The target is a PRC-barrel domain-containing protein from Thermoplasmata.

Target sequence: MICKFVLDSSGKKIGESVSVTEDVLIIKSGSLFLGVPLKHVVSGDKTLVVKGLFDFTKAYELGEKWRKESYREMYQHDQSAKKSK

Starting binder sequence: MSLYLIKEVKRRLNSLLKGNITFKKVVKVIKYVLNVMAAIGAPDFDFSELTEAYNDAIDDLEKTKSEKKRKKILKKLVKKTLKLVKKEEAKQ

Folding the sequences together gives this model.
């Protein structure tokens, strides 16, 4: 589900899929990372379509939660590498 | 720490070019690239161009059963990804 173009229900491009968690699709949209529940996503061959009304505020919150958690995990990996020396 | 993560991305991409390249290995590294670029907030990394190159590679792989040609397609995708990473690195 990575590297697909993400469209809204009218067919307008929102962005590109960059990651998938257990229940959230992460989308790069302009300068932002948005999260959309997978239950709202319809898969096509090269596209994903987000159904229904798009809640930008919740999508932004989900995307930022994912970014912060991903950064923390990567930082912890970096600290572990330094310790091993 | 952005510099360290970008170096690791480049290392993994280069490792794909040196070893026995497979679709599974390429997808795993591309997922890592996407996660790194998002986590460090890479402002100008071209996710759209990577998405196009990835899908072009998928289309090409579906047309080809020759293992030699499939490996060439995968290496092309890796080299394109590396080019995009280096372009972002130059802007840091």
């Amino acid at each position: 589900m990575i590297c697909k173009f993400v469209l809204d229900s009218s067919g307008k491009k929102i962005g590109e899929s960059v990651s998938v968690t257990e229940d959230v699709l992460i989308i790069k949209s302009g300068s932002l990372f948005l999260g959309v529940p997978l239950k709202h996503v319809v898969s096509g061959d090269k596209t994903l379509v987000v159904k229904g009304l798009f809640d930008f505020t919740k999508a932004y919150e989900l995307g930022e939660k994912w970014r912060k958690e991903s950064y923390r995990e990567m930082y912890q990996h970096d600290q572990s590498a330094k310790k091993s020396k | 720490m952005s510099l360290y993560l970008i170096k690791e991305v480049k290392r993994r991409l280069n490792s794909l070019l040196k070893g026995n390249i497979t679709f599974k290995k390429v997808v795993k590294v591309i997922k890592y690239v996407l996660n790194v670029m998002a986590a460090i907030g890479a402002p100008d990394f071209d996710f759209s161009e990577l998405t196009e190159a990835y899908n072009d590679a998928i289309d090409d792989l579906e047309k080809t059963k020759s293992e030699k040609k499939r490996k060439k397609i995968l290496k092309k995708l890796v080299k394109k990804t590396l080019k995009l990473v280096k372009k972002e690195e130059a802007k840091q």

All structures and binding effects described here come from prediction, and none has been measured.

## Trial 1: position 19

If the binder undergoes Gly19→Asn, its complex with the target is predicted to form about as readily. This loop position makes no lasting target contact with either residue, so the added amide has no evident partner. The starting design remains the incumbent.

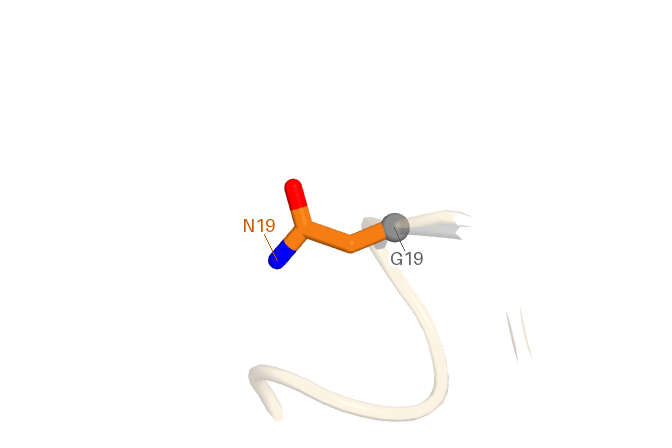
Gly19→Asn, with the old binder overlaid on the new pose and no target residue near enough to draw; close-ups show old side chains in gray, new ones in orange and target residues in blue. Throughout, dashed lines are the polar contacts of just the one model drawn; some don't hold up in repeat predictions, and the text doesn't count them.

## Trial 2: position 59

Following Asp59→Trp, the binder is predicted to bind more weakly. Asp59, in the binder's third helix, forms a salt bridge with Lys46 in a target loop. Tryptophan is bulky and uncharged, and the variant cannot be placed reliably on the target. Loss of the charge pair is a plausible cause, although the added bulk may also matter. The change is discarded.

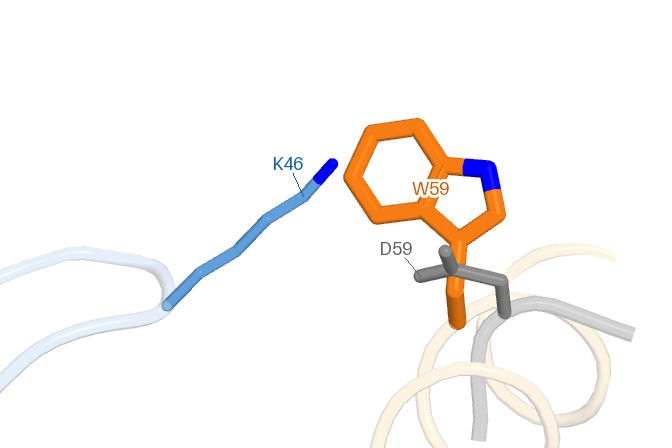
Asp59→Trp beside target Lys46.

## Trial 3: positions 34, 54 and 55

Introduced into the binder, Leu34→His + Tyr54→Leu + Asn55→Val gives a lower predicted affinity. In the incumbent, Leu34 of the second helix rests against target Ile2 and Val18. From the third helix, Tyr54 touches target Cys3 and Asn55 hydrogen-bonds to its backbone. Histidine is more polar than the leucine it replaces, leucine lacks tyrosine's ring, and valine has no side-chain hydrogen-bonding group. Any of these could matter, but no dependable model of the complex emerges, and the set is dropped.

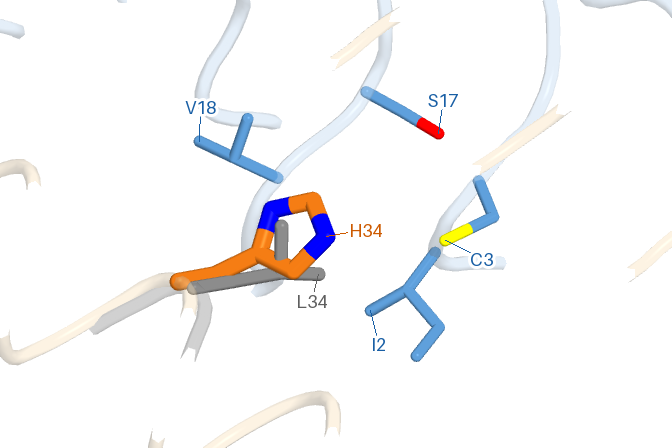
Leu34→His, overlaid on the earlier design's pose, with target Ile2, Cys3, Ser17 and Val18.

## Trial 4: positions 31, 36 and 54

If the binder undergoes Lys31→Leu + Val36→Ile + Tyr54→Met, the complex is expected to form less readily. Binder Lys31 originally lies against target Ile2, Val36 against Met74, and Tyr54 against Cys3. The replacements are all nonpolar, yet the binding arrangement becomes uncertain. Shape may count for more than hydrophobicity at these sites, though no single change can be blamed. The incumbent stays.

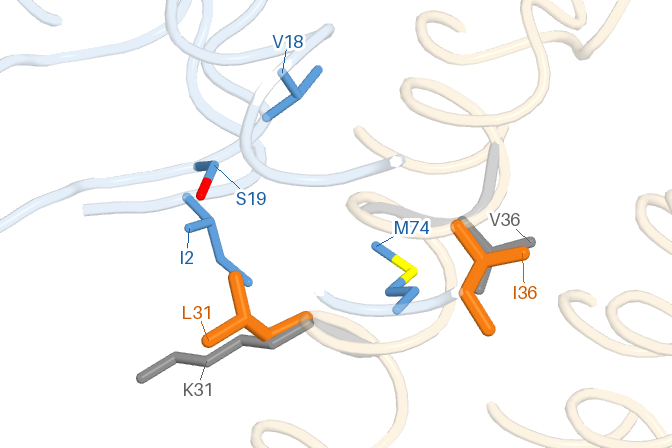
Lys31→Leu and Val36→Ile with target Ile2, Val18, Ser19 and Met74.

## Trial 5: positions 1 and 34

Following Met1→Gly + Leu34→Glu, modelled binding is weaker, and the variant has no well-defined position on the target. Binder Met1 has no persistent contact in the incumbent, whereas Leu34 meets target Ile2 and Val18. A carboxylate suits those hydrocarbon side chains poorly, making Glu34 the likelier cause, though it is not tested alone. Neither change is kept.

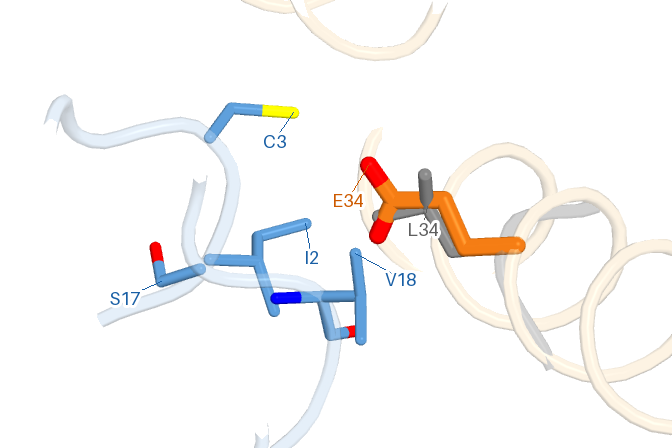
Leu34→Glu, overlaid on the earlier design's pose, with target Ile2, Cys3, Ser17 and Val18.

## Trial 6: positions 34, 51 and 59

Introduced together, Leu34→Val + Thr51→Ser + Asp59→Leu compromises the computed affinity. Binder Thr51, in the third helix, sits against the target's strand residues Cys3, Phe5 and Glu16. Serine removes its methyl group, valine shortens the reach toward target Ile2 and Val18, and leucine cannot form the salt bridge with target Lys46. The complex is too uncertain to show which loss matters, and the set is rejected.

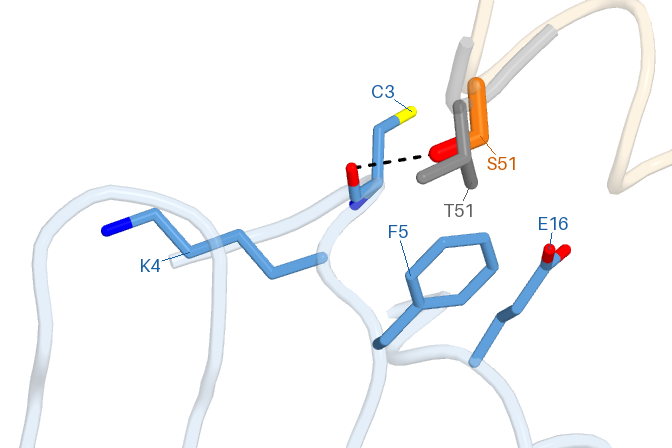
Thr51→Ser with target Cys3, Lys4, Phe5 and Glu16.

## Trial 7: positions 47, 51 and 52

If the binder undergoes Phe47→Ile + Thr51→Leu + Glu52→Trp, the complex is predicted to form less readily. Phe47, in the third helix, covers target Val18, Lys28 and Phe33, while Glu52 only grazes target Phe5. Isoleucine is shorter and branches near the backbone, and the other two replacements add bulk near the target's strands. A poorer fit is plausible, but no reliable bound structure is available to confirm it. The incumbent is retained.

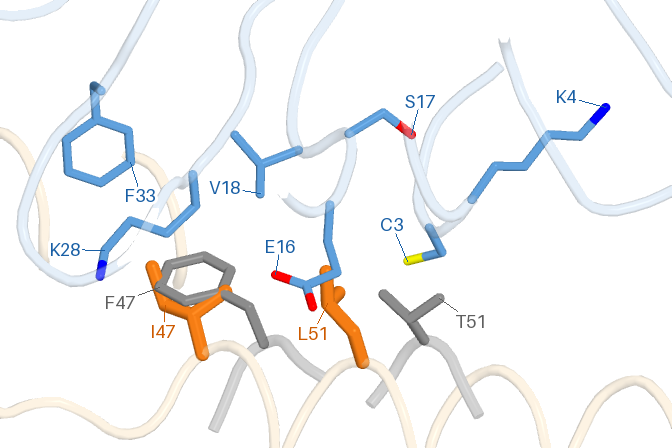
Thr51→Leu and Phe47→Ile with target residues including Cys3, Glu16, Val18, Lys28 and Phe33.

## Trial 8: positions 30, 36 and 47

Following Ile30→Val + Val36→Ile + Phe47→Pro, the binder is expected to bind more weakly, and its placement is unresolved. Binder Ile30 merely brushes target Ile2 and Cys3, and Ile36 adds one carbon to a side chain that meets target Met74. Proline is the most drastic replacement, since it removes the ring covering target Val18, Lys28 and Phe33 and may distort the third helix. Its effect is not isolated, and all three changes are dropped.

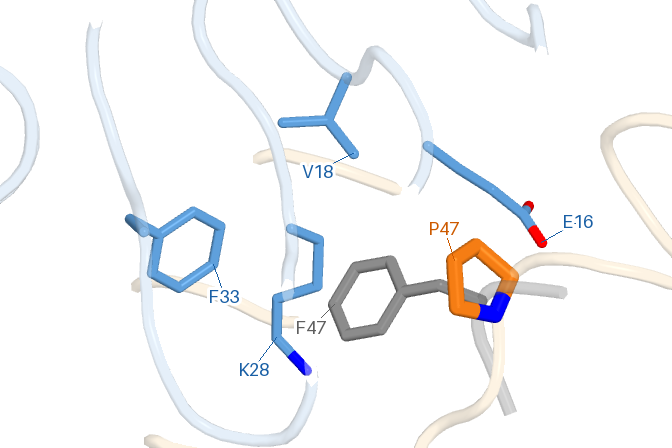
Phe47→Pro with target Glu16, Val18, Lys28 and Phe33.

## Trial 9: positions 47, 52 and 59

Introduced into the binder, Phe47→Asp + Glu52→Asp + Asp59→Glu gives a reduced predicted affinity. Asp47 puts a short, charged group where a ring covered a largely nonpolar target surface, and nearby target Lys28 evidently does not rescue the set. The other changes preserve charge but alter reach, one of them at the salt bridge to target Lys46. With no trustworthy model of the complex, these effects cannot be separated. The incumbent is unchanged.

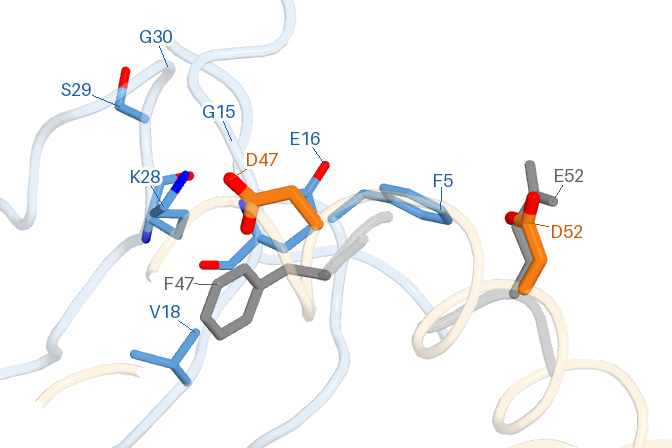
Phe47→Asp and Glu52→Asp, overlaid on the earlier design's pose, with target residues including Phe5, Glu16, Val18 and Lys28.

## Trial 10: positions 39 and 47

If the binder undergoes Ala39→Tyr + Phe47→Tyr, the modelled complex forms about as readily. Tyr47 keeps the contacts with target Val18, Lys28 and Phe33 and adds Glu16. In the second helix, Ala39 originally makes a backbone hydrogen bond to target Arg67 and touches Ser70, Tyr71 and Met74. Tyr39 instead lies against Tyr71, Met74 and Tyr75.

Elsewhere, binder Tyr32 gains target Met74, but Tyr4 loses target Asp78 and Asn35 loses its hydrogen bond to target Ser19. Gains and losses appear to cancel, and the pair is not adopted.

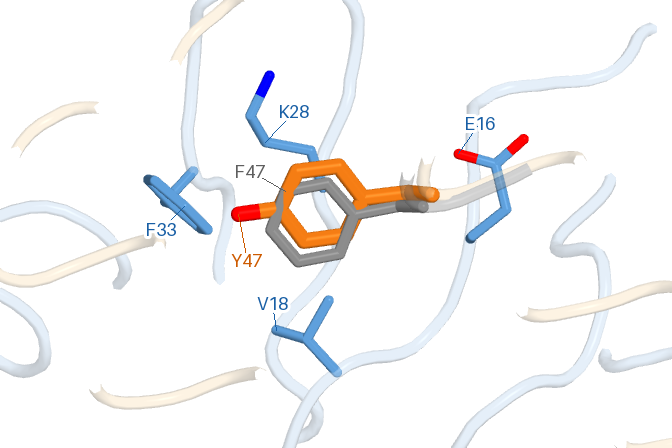
Phe47→Tyr with target Glu16, Val18, Lys28 and Phe33.

## Trial 11: positions 31, 34 and 48

Following Lys31→Leu + Leu34→Ile + Ser48→Ile, predicted binding weakens and the bound arrangement is in doubt. Binder Lys31 and Leu34 both meet target Ile2 in the incumbent, and Ser48 lightly touches target Lys13 and Glu16. Isoleucine may fit differently from leucine at 34, and at 48 it brings a nonpolar group near charged residues. The cause remains open, and the starting design is still the incumbent.

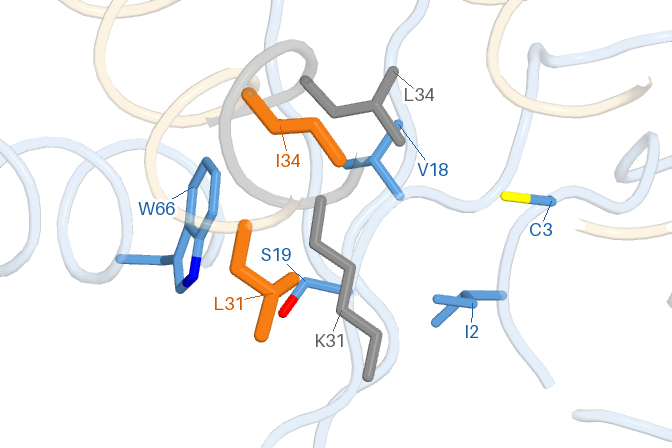
Leu34→Ile and Lys31→Leu with target Ile2, Cys3, Val18, Ser19 and Trp66.

## Trial 12: position 35

Introduced into the binder, Asn35→Arg gives an improved predicted affinity. Asn35, in the second helix, hydrogen-bonds to target Ser19. Arginine instead reaches the target's helical region, forming a salt bridge with Glu73 and resting against Met74, while binder Ala39 loses its Met74 contact. A long aliphatic stem with a positive tip suits these neighboring nonpolar and acidic residues, which probably explains the gain. This variant becomes the incumbent.

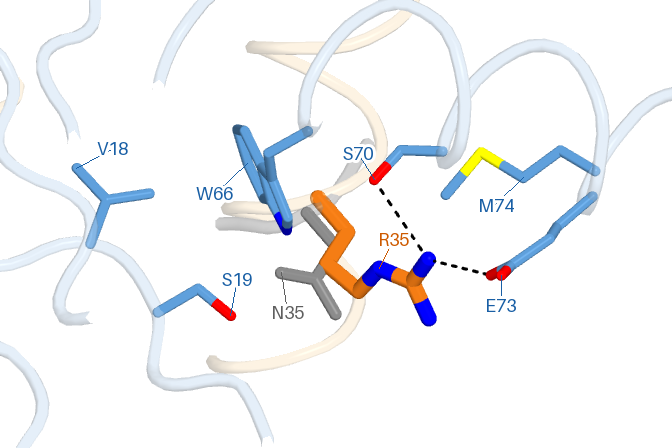
Asn35→Arg with target residues including Ser19, Trp66, Ser70, Glu73 and Met74.

## Trial 13: positions 1 and 58

If the binder undergoes Met1→Ser + Ile58→Glu, the complex is predicted to form more readily. In the current incumbent, binder Met1 touches target Tyr71 and Tyr75. Serine keeps only Tyr75, and binder Leu5 gains a contact with target Met74. In the third helix, Ile58 has no stable partner, whereas Glu58 forms a salt bridge with target Lys4. Either the new charge pair or the adjusted amino terminus could contribute, and both changes are carried forward.

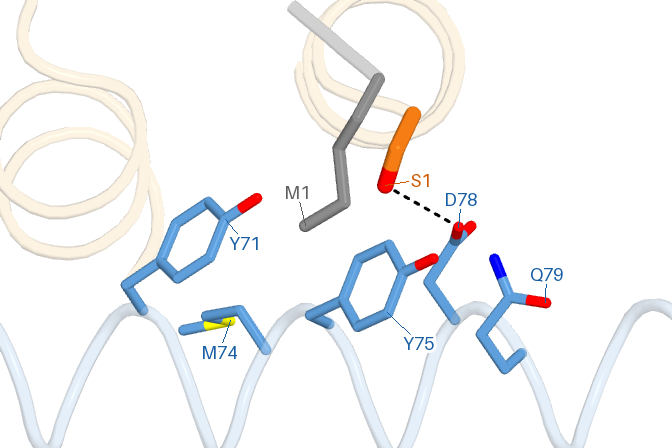
Met1→Ser with target Tyr71, Met74, Tyr75, Asp78 and Gln79.

## Trial 14: position 71

Following Lys71→Arg, the binder is expected to bind about as strongly as before. This position in its fourth helix makes no sustained target contact with either side chain, and the positive charge is preserved. The change is not retained.

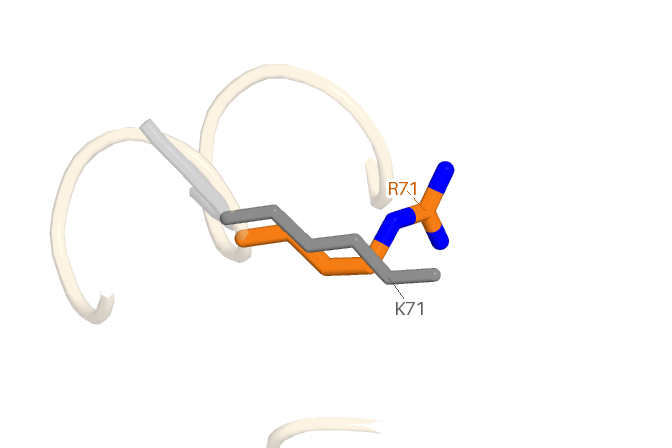
Binder Lys71→Arg, with no target residue near enough to draw.

## Trial 15: positions 4, 30 and 58

Introduced together, Tyr4→Ser + Ile30→Met + Glu58→Asp lowers the computed affinity. Tyr4, in the binder's first helix, has no consistent contact in this incumbent, while Ser4 hydrogen-bonds to target Asp78. Met30, like isoleucine, only skims target Ile2 and Cys3. Asp58 loses the salt bridge to target Lys4, perhaps because it is shorter. That loss may contribute, but so may altered packing within the binder at positions 4 and 30. The set is discarded despite its new hydrogen bond.

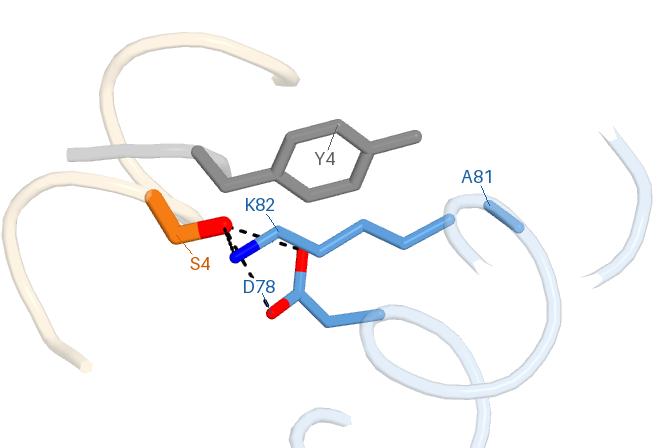
Tyr4→Ser with target Asp78, Ala81 and Lys82.

## Trial 16: positions 39 and 48

If the binder undergoes Ala39→Gly + Ser48→Thr, the complex is predicted to form about as readily. Binder Ala39 is modelled here against target Ser70 and Met74, whereas glycine, lacking the methyl group, only grazes Arg67, Tyr71 and Met74. Thr48 turns a faint contact with target Glu16 into a hydrogen bond, and binder Tyr54 gains target Ile2. These additions may offset the lost packing, and the incumbent stays.

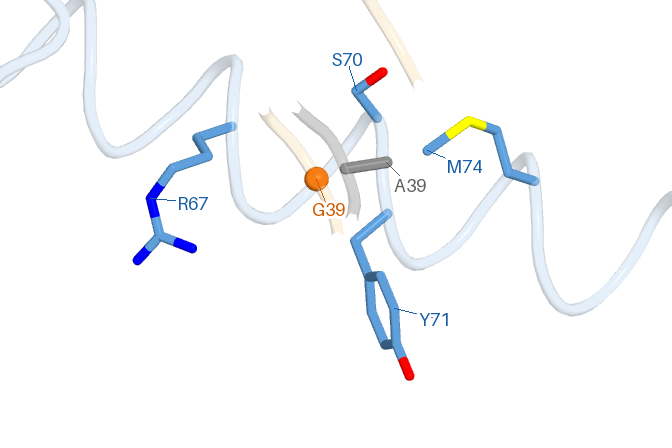
Ala39→Gly with target Arg67, Ser70, Tyr71 and Met74.

## Trial 17: positions 47, 58 and 62

Following Phe47→Met + Glu58→Asn + Glu62→Asp, the binder is predicted to bind more strongly. Met47 keeps target Val18 and Lys28, gives up Phe33, and adds Cys3 and Glu16, suggesting that a flexible nonpolar chain fits these strands well. Asn58 loses the salt bridge to target Lys4, so that bridge is dispensable here and is a doubtful sole explanation for trials 13 and 15. Position 62 has no steady contact before or after.

Elsewhere, binder Arg35 gains target Trp66 and Asn55 gains target Lys46, while Leu34 loses target Ile2. Met47 is a plausible contributor but is not isolated. All three changes are kept.

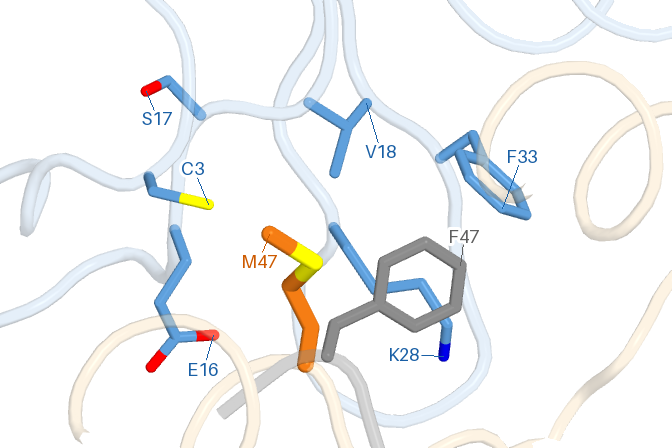
Phe47→Met with target Cys3, Glu16, Ser17, Val18, Lys28 and Phe33.

## The resulting design

The variant from trial 17 is the best overall, with a confidently modelled interface and far stronger predicted binding than the starting design. Its net changes are Met1→Ser + Asn35→Arg + Phe47→Met + Ile58→Asn + Glu62→Asp.

Final binder sequence: SSLYLIKEVKRRLNSLLKGNITFKKVVKVIKYVLRVMAAIGAPDFDMSELTEAYNDANDDLDKTKSEKKRKKILKKLVKKTLKLVKKEEAKQ

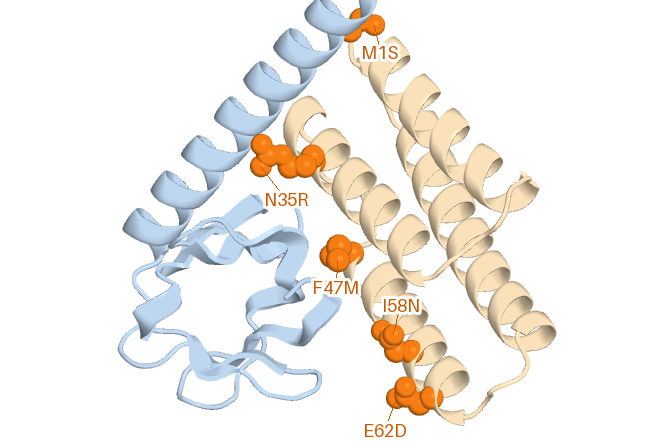
The whole final complex, with the target in pale blue, the binder in pale orange and side chains that differ from the start as orange spheres.

## What the predictions favor

Against the target's helical region, the predictions favor a long, positively charged side chain at binder position 35. Arginine there pairs with target Glu73, hydrogen-bonds to Ser70 and lies against Trp66 and Met74, and it is the only change that improves predicted binding alone. Binder Leu5, Tyr32, Val36 and Ala39 also surround target Met74, while Ala38 meets Phe33 and Trp66. Position 39 accepts both glycine and tyrosine in the combinations tried.

Against the target's strands, the predictions favor a sizeable, largely nonpolar residue at binder position 47. Methionine, phenylalanine and tyrosine are all accommodated, whereas sets containing isoleucine, proline or aspartate fare worse. Binder Leu34 on target Val18, Thr51 on Cys3, Lys4, Phe5 and Glu16, and Tyr54 and Lys31 near Ile2 are best preserved. Every set that replaces one of them weakens predicted binding, though none is changed alone.

Binder Asp59 is favored opposite target Lys46, and a bulky, uncharged replacement is one to avoid. The salt bridge from position 58 is optional, and the changes tried at the noncontacting positions 19 and 71 make little predicted difference.